# Side-chain replacements in a minibinder against ParB

A site built from β-strands and their flanking loops poses a mixed chemical problem. A binder must cover aromatic side chains, accommodate acidic ones and compensate any backbone groups it removes from water. Here that site belongs to the bacterial chromosome partitioning protein ParB, and its partner is a helical minibinder of 66 residues.

Target sequence: MPEKHSRPVPGGRAFYLTERLWELSAGLPVEQVPIDDIAEFDEDCWFGGAAVTCRMVARHAGLIQKADLSYPVILSADGRLMDGGHRISKAWITGLTTINAVRFKVDPEPDYFEWDAPIQAESDSA

Starting binder: QPEPLDLSGLSGADREMIEEFLAAFEAVTGRPVAAEDLTWELVNEFLRRAHDQEFSDFFGRLLEAQ

Here is the predicted structure of the unmutated complex.
Amino acid sequence: MPEKHSRPVPGGRAFYLTERLWELSAGLPVEQVPIDDIAEFDEDCWFGGAAVTCRMVARHAGLIQKADLSYPVILSADGRLMDGGHRISKAWITGLTTINAVRFKVDPEPDYFEWDAPIQAESDSA
Amino acid sequence: QPEPLDLSGLSGADREMIEEFLAAFEAVTGRPVAAEDLTWELVNEFLRRAHDQEFSDFFGRLLEAQ
Repeated sequence: MPEKHSRPVPGGRAFYLTERLWELSAGLPVEQVPIDDIAEFDEDCWFGGAAVTCRMVARHAGLIQKADLSYPVILSADGRLMDGGHRISKAWITGLTTINAVRFKVDPEPDYFEWDAPIQAESDSA
Repeated sequence: QPEPLDLSGLSGADREMIEEFLAAFEAVTGRPVAAEDLTWELVNEFLRRAHDQEFSDFFGRLLEAQ
């Protein structure tokens, strides 16, 4: 399955294909950004709130070990991480305080959306 | 489970878009679906498979209008 980044929007979630993000970010200037400024390093980017098993951790540890720091992470116009969670993790583990990043001036249009069904309110009659 | 779409009051252009969507849905999934049977789960199934921005925007507009 293609890798994706997603974020909430009114009524649903916007989705960006990672390969499109790499294409659209090509040619943007690379800058060094403090890892501590990237809020998503302190958020659940991979597990969806699920109970985490040792196998899941080991799978991601392998991906972190293979991450290639010569590829910059991709930031939205407001500095939110769109791609590069394993690269940030690797940089942090190896003792770096900054990471190479590219940053959109204007965020690209999402590749697609998923929409929440309208929720019918029900009164609670205790 | 499935929440049906409210398709009442659609313009002629929006009805055409629904008909185009149903044809695209069948082409992608192999399953014919009538407009009255369309649910948000089915819409999202198509959008996830096809990564279609135009239909995504259309259904977002329909949701907002309700």

All structures and changes in binding are computed predictions, unconfirmed by measurement. Each mutant is compared with the parent sequence, meaning the best design so far, and a replacement is carried forward only if it improves on that parent.

## N44S

For N44S, the predicted call is worse. In the parent, N44 on helix 2 lies against target E114 and W115 and hydrogen-bonds to the W115 backbone. The mutant has no reliable pose, but serine is plausibly too short to reach that backbone.

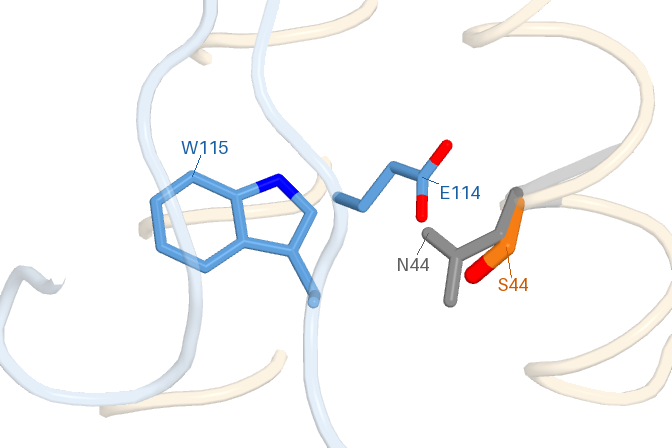
N44S overlaid on the parent's pose near target E114 and W115, with the old side chain gray, the new one orange and target residues blue. Each close-up shows one of several predicted models, with close polar atoms joined by dashes; the text goes by what most predictions agree on, which may be fewer bonds.

## G60I

Assessed with G60I, the binder is predicted to underperform the parent sequence. G60, on helix 3, only grazes target W115. Isoleucine offers more nonpolar surface, yet no dependable complex emerges, and the contacts leave the loss unexplained.

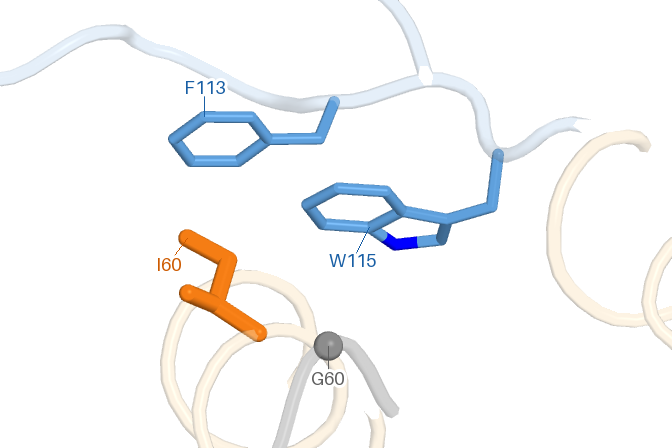
G60I beside target F113 and W115.

## L63M

Against ParB, L63M is modelled as unfavorable. L63 on helix 3 rests against target G11, W115 and P118, whereas the mutant's placement is uncertain. Methionine is also hydrophobic, so leucine's branched, less flexible shape may be what matters.

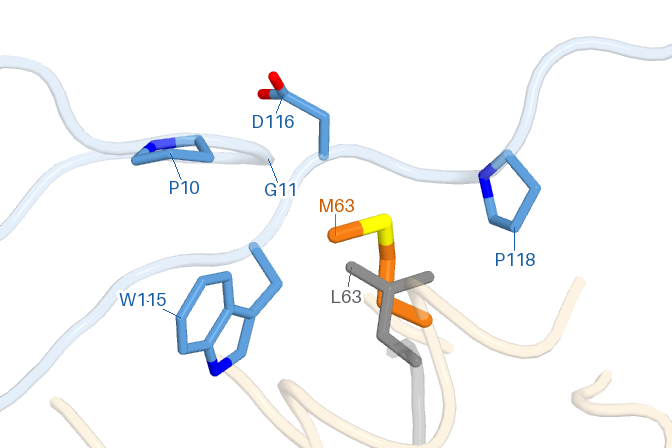
L63M with target G11, W115 and P118.

## R48K

With R48K on the binder, predicted affinity decreases relative to the parent sequence. R48 on helix 2 forms a salt bridge with target E114. Lysine keeps the charge but yields no trustworthy pose, suggesting a need for arginine's reach or its broad hydrogen-bonding guanidinium group.

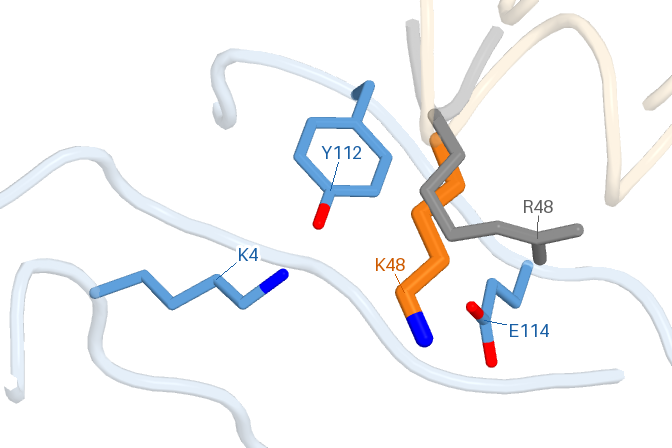
R48K near target K4, Y112 and E114.

## H51L

The model output for H51L is impaired binding. H51, in the loop between helices 2 and 3, contacts target L17 and Y112. The mutant cannot be placed with confidence; a flat, polar ring may suit this patch in a way that leucine does not.

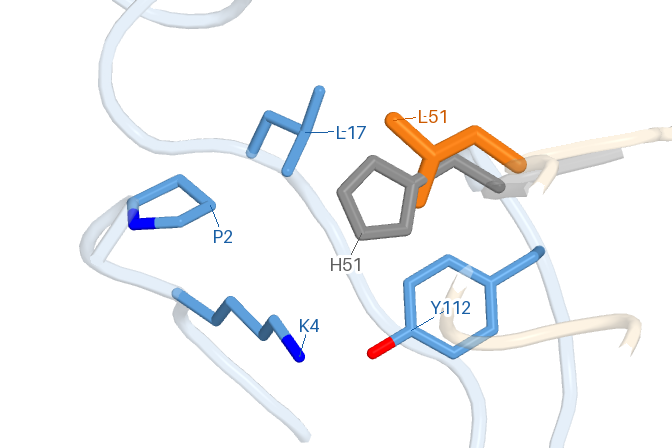
H51L among target P2, K4, L17 and Y112.

## S56A

S56A leaves computed affinity diminished versus the parent sequence. S56 on helix 3 touches target F113 and hydrogen-bonds to its backbone, while its own backbone bonds to target W115. The mutant's pose is unresolved, but removing the hydroxyl probably costs the bond to F113.

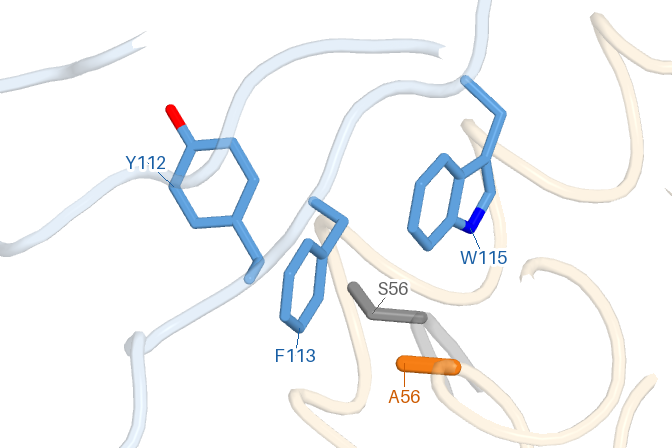
S56A against target Y112, F113 and W115.

## G60R

For G60R, the predicted call is no real difference. Arginine packs against target W115, which glycine scarcely reaches, and binder H51 and Q66 gain contacts with target D111 and P118, respectively. However, H51 leaves target L17, and binder S56 loses its packing and hydrogen bond with target F113. Gains and losses appear to cancel, and the parent keeps glycine.

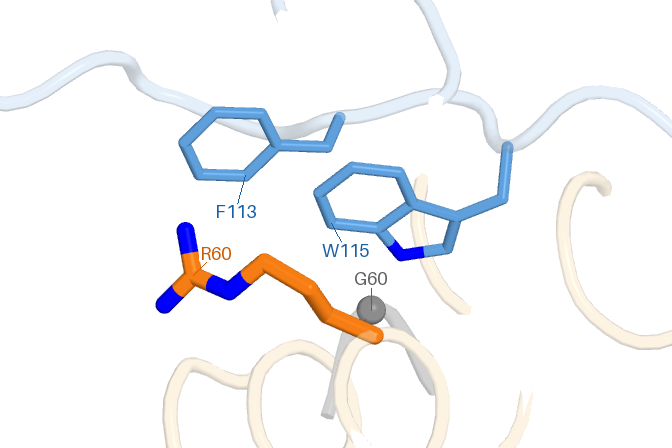
G60R beside target F113 and W115.

## S56L

On assessment, the S56L binder is expected to underperform the parent sequence. No convincing complex is obtained. Leucine cannot reproduce serine's hydrogen bond to the backbone of target F113, and its bulk may hold helix 3 away from the strand.

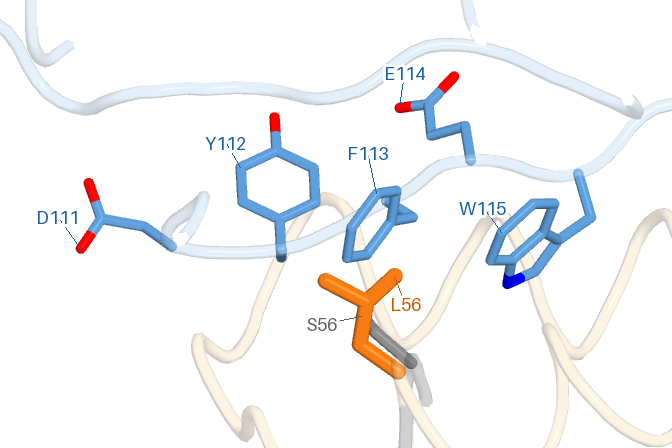
S56L overlaid on the parent's pose, along target D111 to W115.

## G60A

Toward the target, G60A is predicted to be unfavorable. Adding just a methyl group near target W115 leaves the binding geometry in doubt. Size alone cannot be the reason, since the much larger arginine is tolerated.

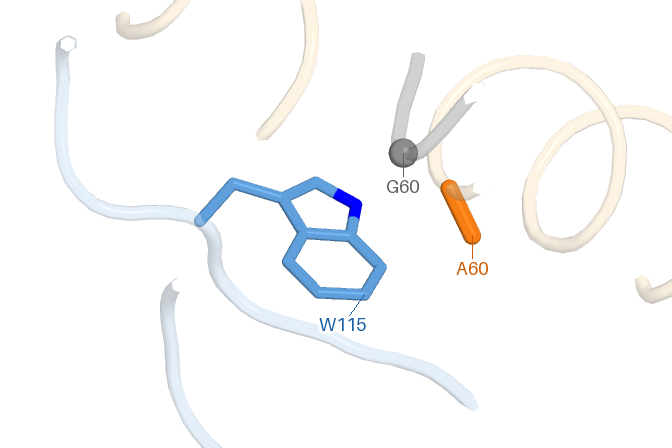
G60A next to target W115.

## S56Y

In the S56Y mutant, modelled affinity falls below that of the parent sequence. Tyrosine has a hydroxyl, but carries it beyond a large ring, probably too far out to take over serine's bond to target F113. No reliable pose is available to check this.

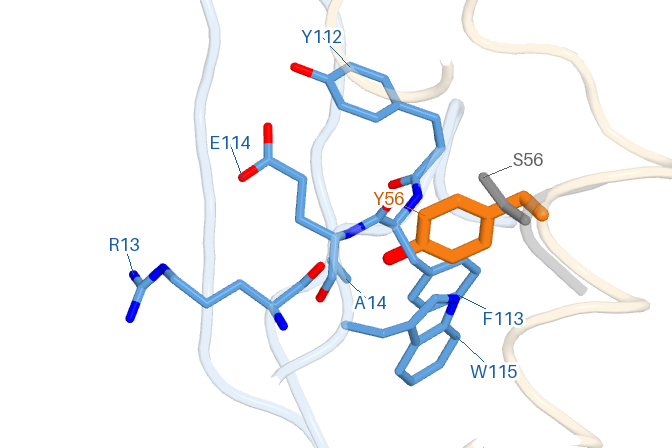
S56Y overlaid on the parent's pose, with target R13, A14 and Y112 to W115.

## R48T

For R48T, the model reports impaired binding. Threonine is short and neutral, so it cannot form the salt bridge to target E114, and the mutant finds no well-defined position. Together with R48K, this suggests that the charge must be both present and suitably placed.

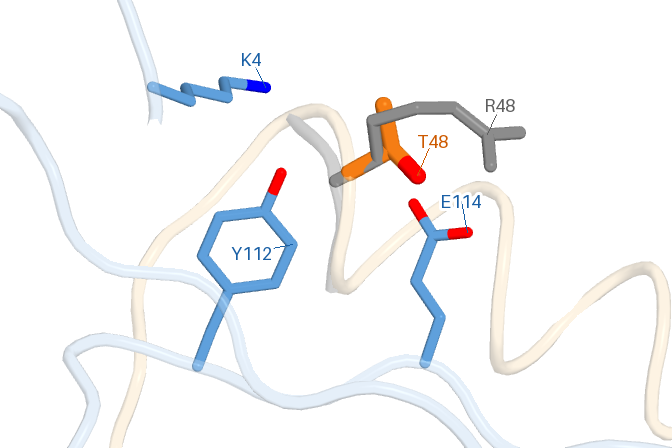
R48T overlaid on the parent's pose, near target K4, Y112 and E114.

## S56T

With S56T, expected affinity stands below the parent's. Threonine retains a hydroxyl close to the backbone, yet the complex is uncertain. Its extra methyl may crowd target F113 or turn the hydroxyl away from serine's bonding position.

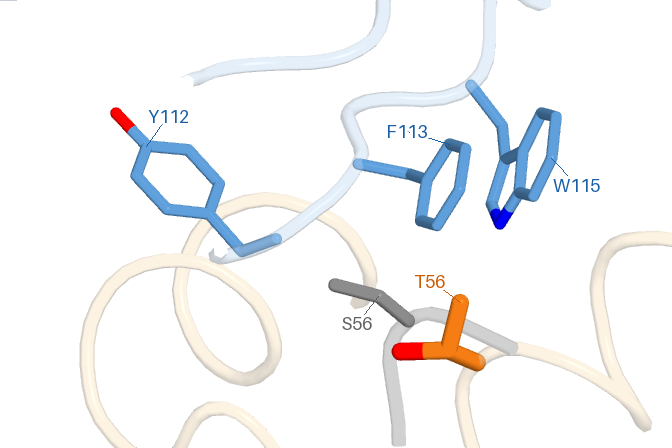
S56T against target Y112, F113 and W115.

## E3V

For E3V, the predicted call is far better. Position 3, in the binder's N-terminal loop, touches target A117 both before and after the replacement. With the partner unchanged, the gain plausibly reflects chemistry: valine suits alanine's methyl group, whereas glutamate is costly to desolvate and brings negative charge to an acidic site. E3V joins the parent sequence.

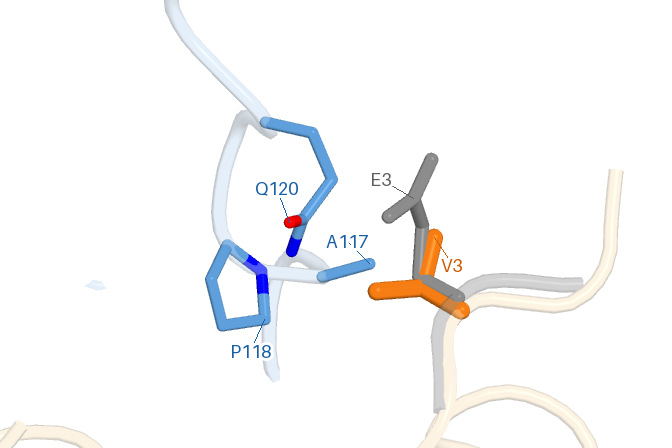
E3V with target A117, P118 and Q120.

## D57R

Assessed with D57R, the binder is predicted to outperform the parent sequence. D57 on helix 3 makes only glancing contact with target F113, whereas arginine forms a salt bridge with target E109. The longer, positive side chain probably turns an electrostatic mismatch into an attraction. D57R is carried forward alongside E3V.

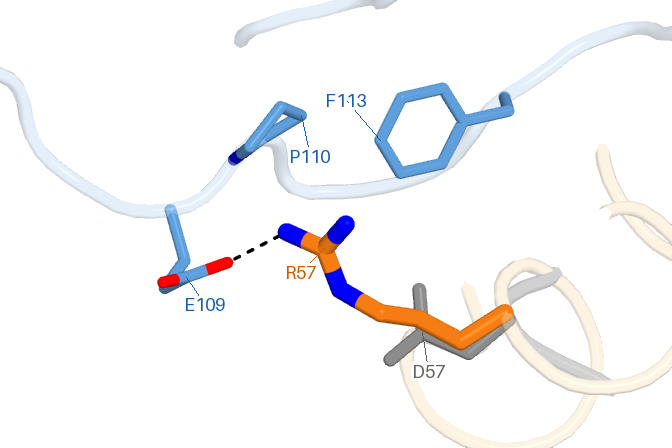
D57R near target E109, P110 and F113.

## L47F

Against ParB, L47F is computed to be strongly unfavorable. L47 on helix 2 lightly brushes target Y112, F113 and W115. Phenylalanine gives no credible pose despite these aromatic neighbors, perhaps because its rigid ring does not fit the available space.

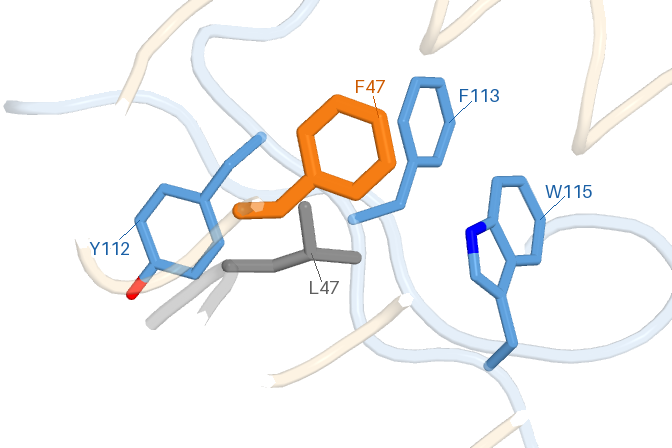
L47F among target Y112, F113 and W115.

## H51S

With H51S on the binder, predicted affinity drops far below that of the parent sequence. The mutant's placement is unsettled, but serine is probably too small to cover target L17 and Y112 as histidine does. Like H51L, this points to a role for the ring.

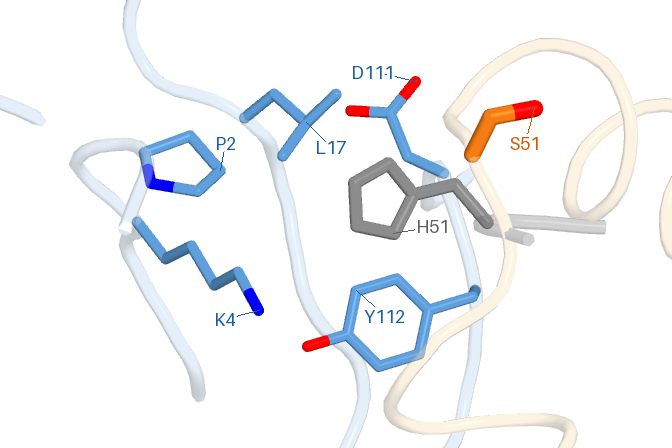
H51S overlaid on the parent's pose, near target L17, D111 and Y112.

## Q53L

The model output for Q53L is improved binding. In the parent, Q53 on helix 3 hydrogen-bonds to the backbone of target P110 and contacts target D111. Leucine gives up both and settles against target F113. Covering this aromatic ring may be worth more than a hydrogen bond for which water competes. Q53L is retained.

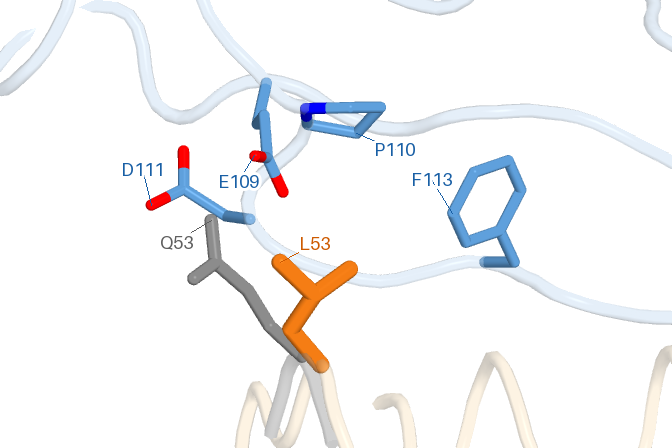
Q53L with target E109, P110, D111 and F113.

## E3V+D57R+Q53L

The best design overall is E3V+D57R+Q53L. It is predicted to bind far better than the starting binder, and its interface is modelled with confidence.

Final sequence: QPVPLDLSGLSGADREMIEEFLAAFEAVTGRPVAAEDLTWELVNEFLRRAHDLEFSRFFGRLLEAQ

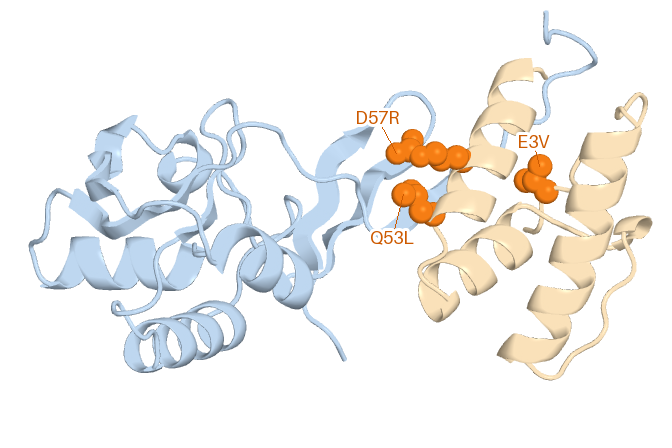
The final complex, with ParB pale blue, the binder pale orange and the side chains of E3V+D57R+Q53L as orange spheres.

The predictions favor a binder that grips the target strand around Y112 to W115 through both backbone and side chains. Binder N44 and S56 supply hydrogen bonds to the backbone, and serine is preferred to every alternative tried at 56. Arginines at binder positions 48 and 57 pair with target E114 and E109, respectively.

Around these polar contacts, the models favor well-fitted packing: binder V3 on target A117, L53 on target F113, the H51 ring on target L17 and Y112, and L63 on target G11, W115 and P118. Binder W40 covers target W115, A117 and P118, although no mutant tests it.

The predictions argue against acidic residues at binder positions 3 and 57, phenylalanine at 47, and alanine or isoleucine at 60. They also disfavor even conservative replacements at 48, 56 and 63, where side-chain shape appears to matter as well as chemical class.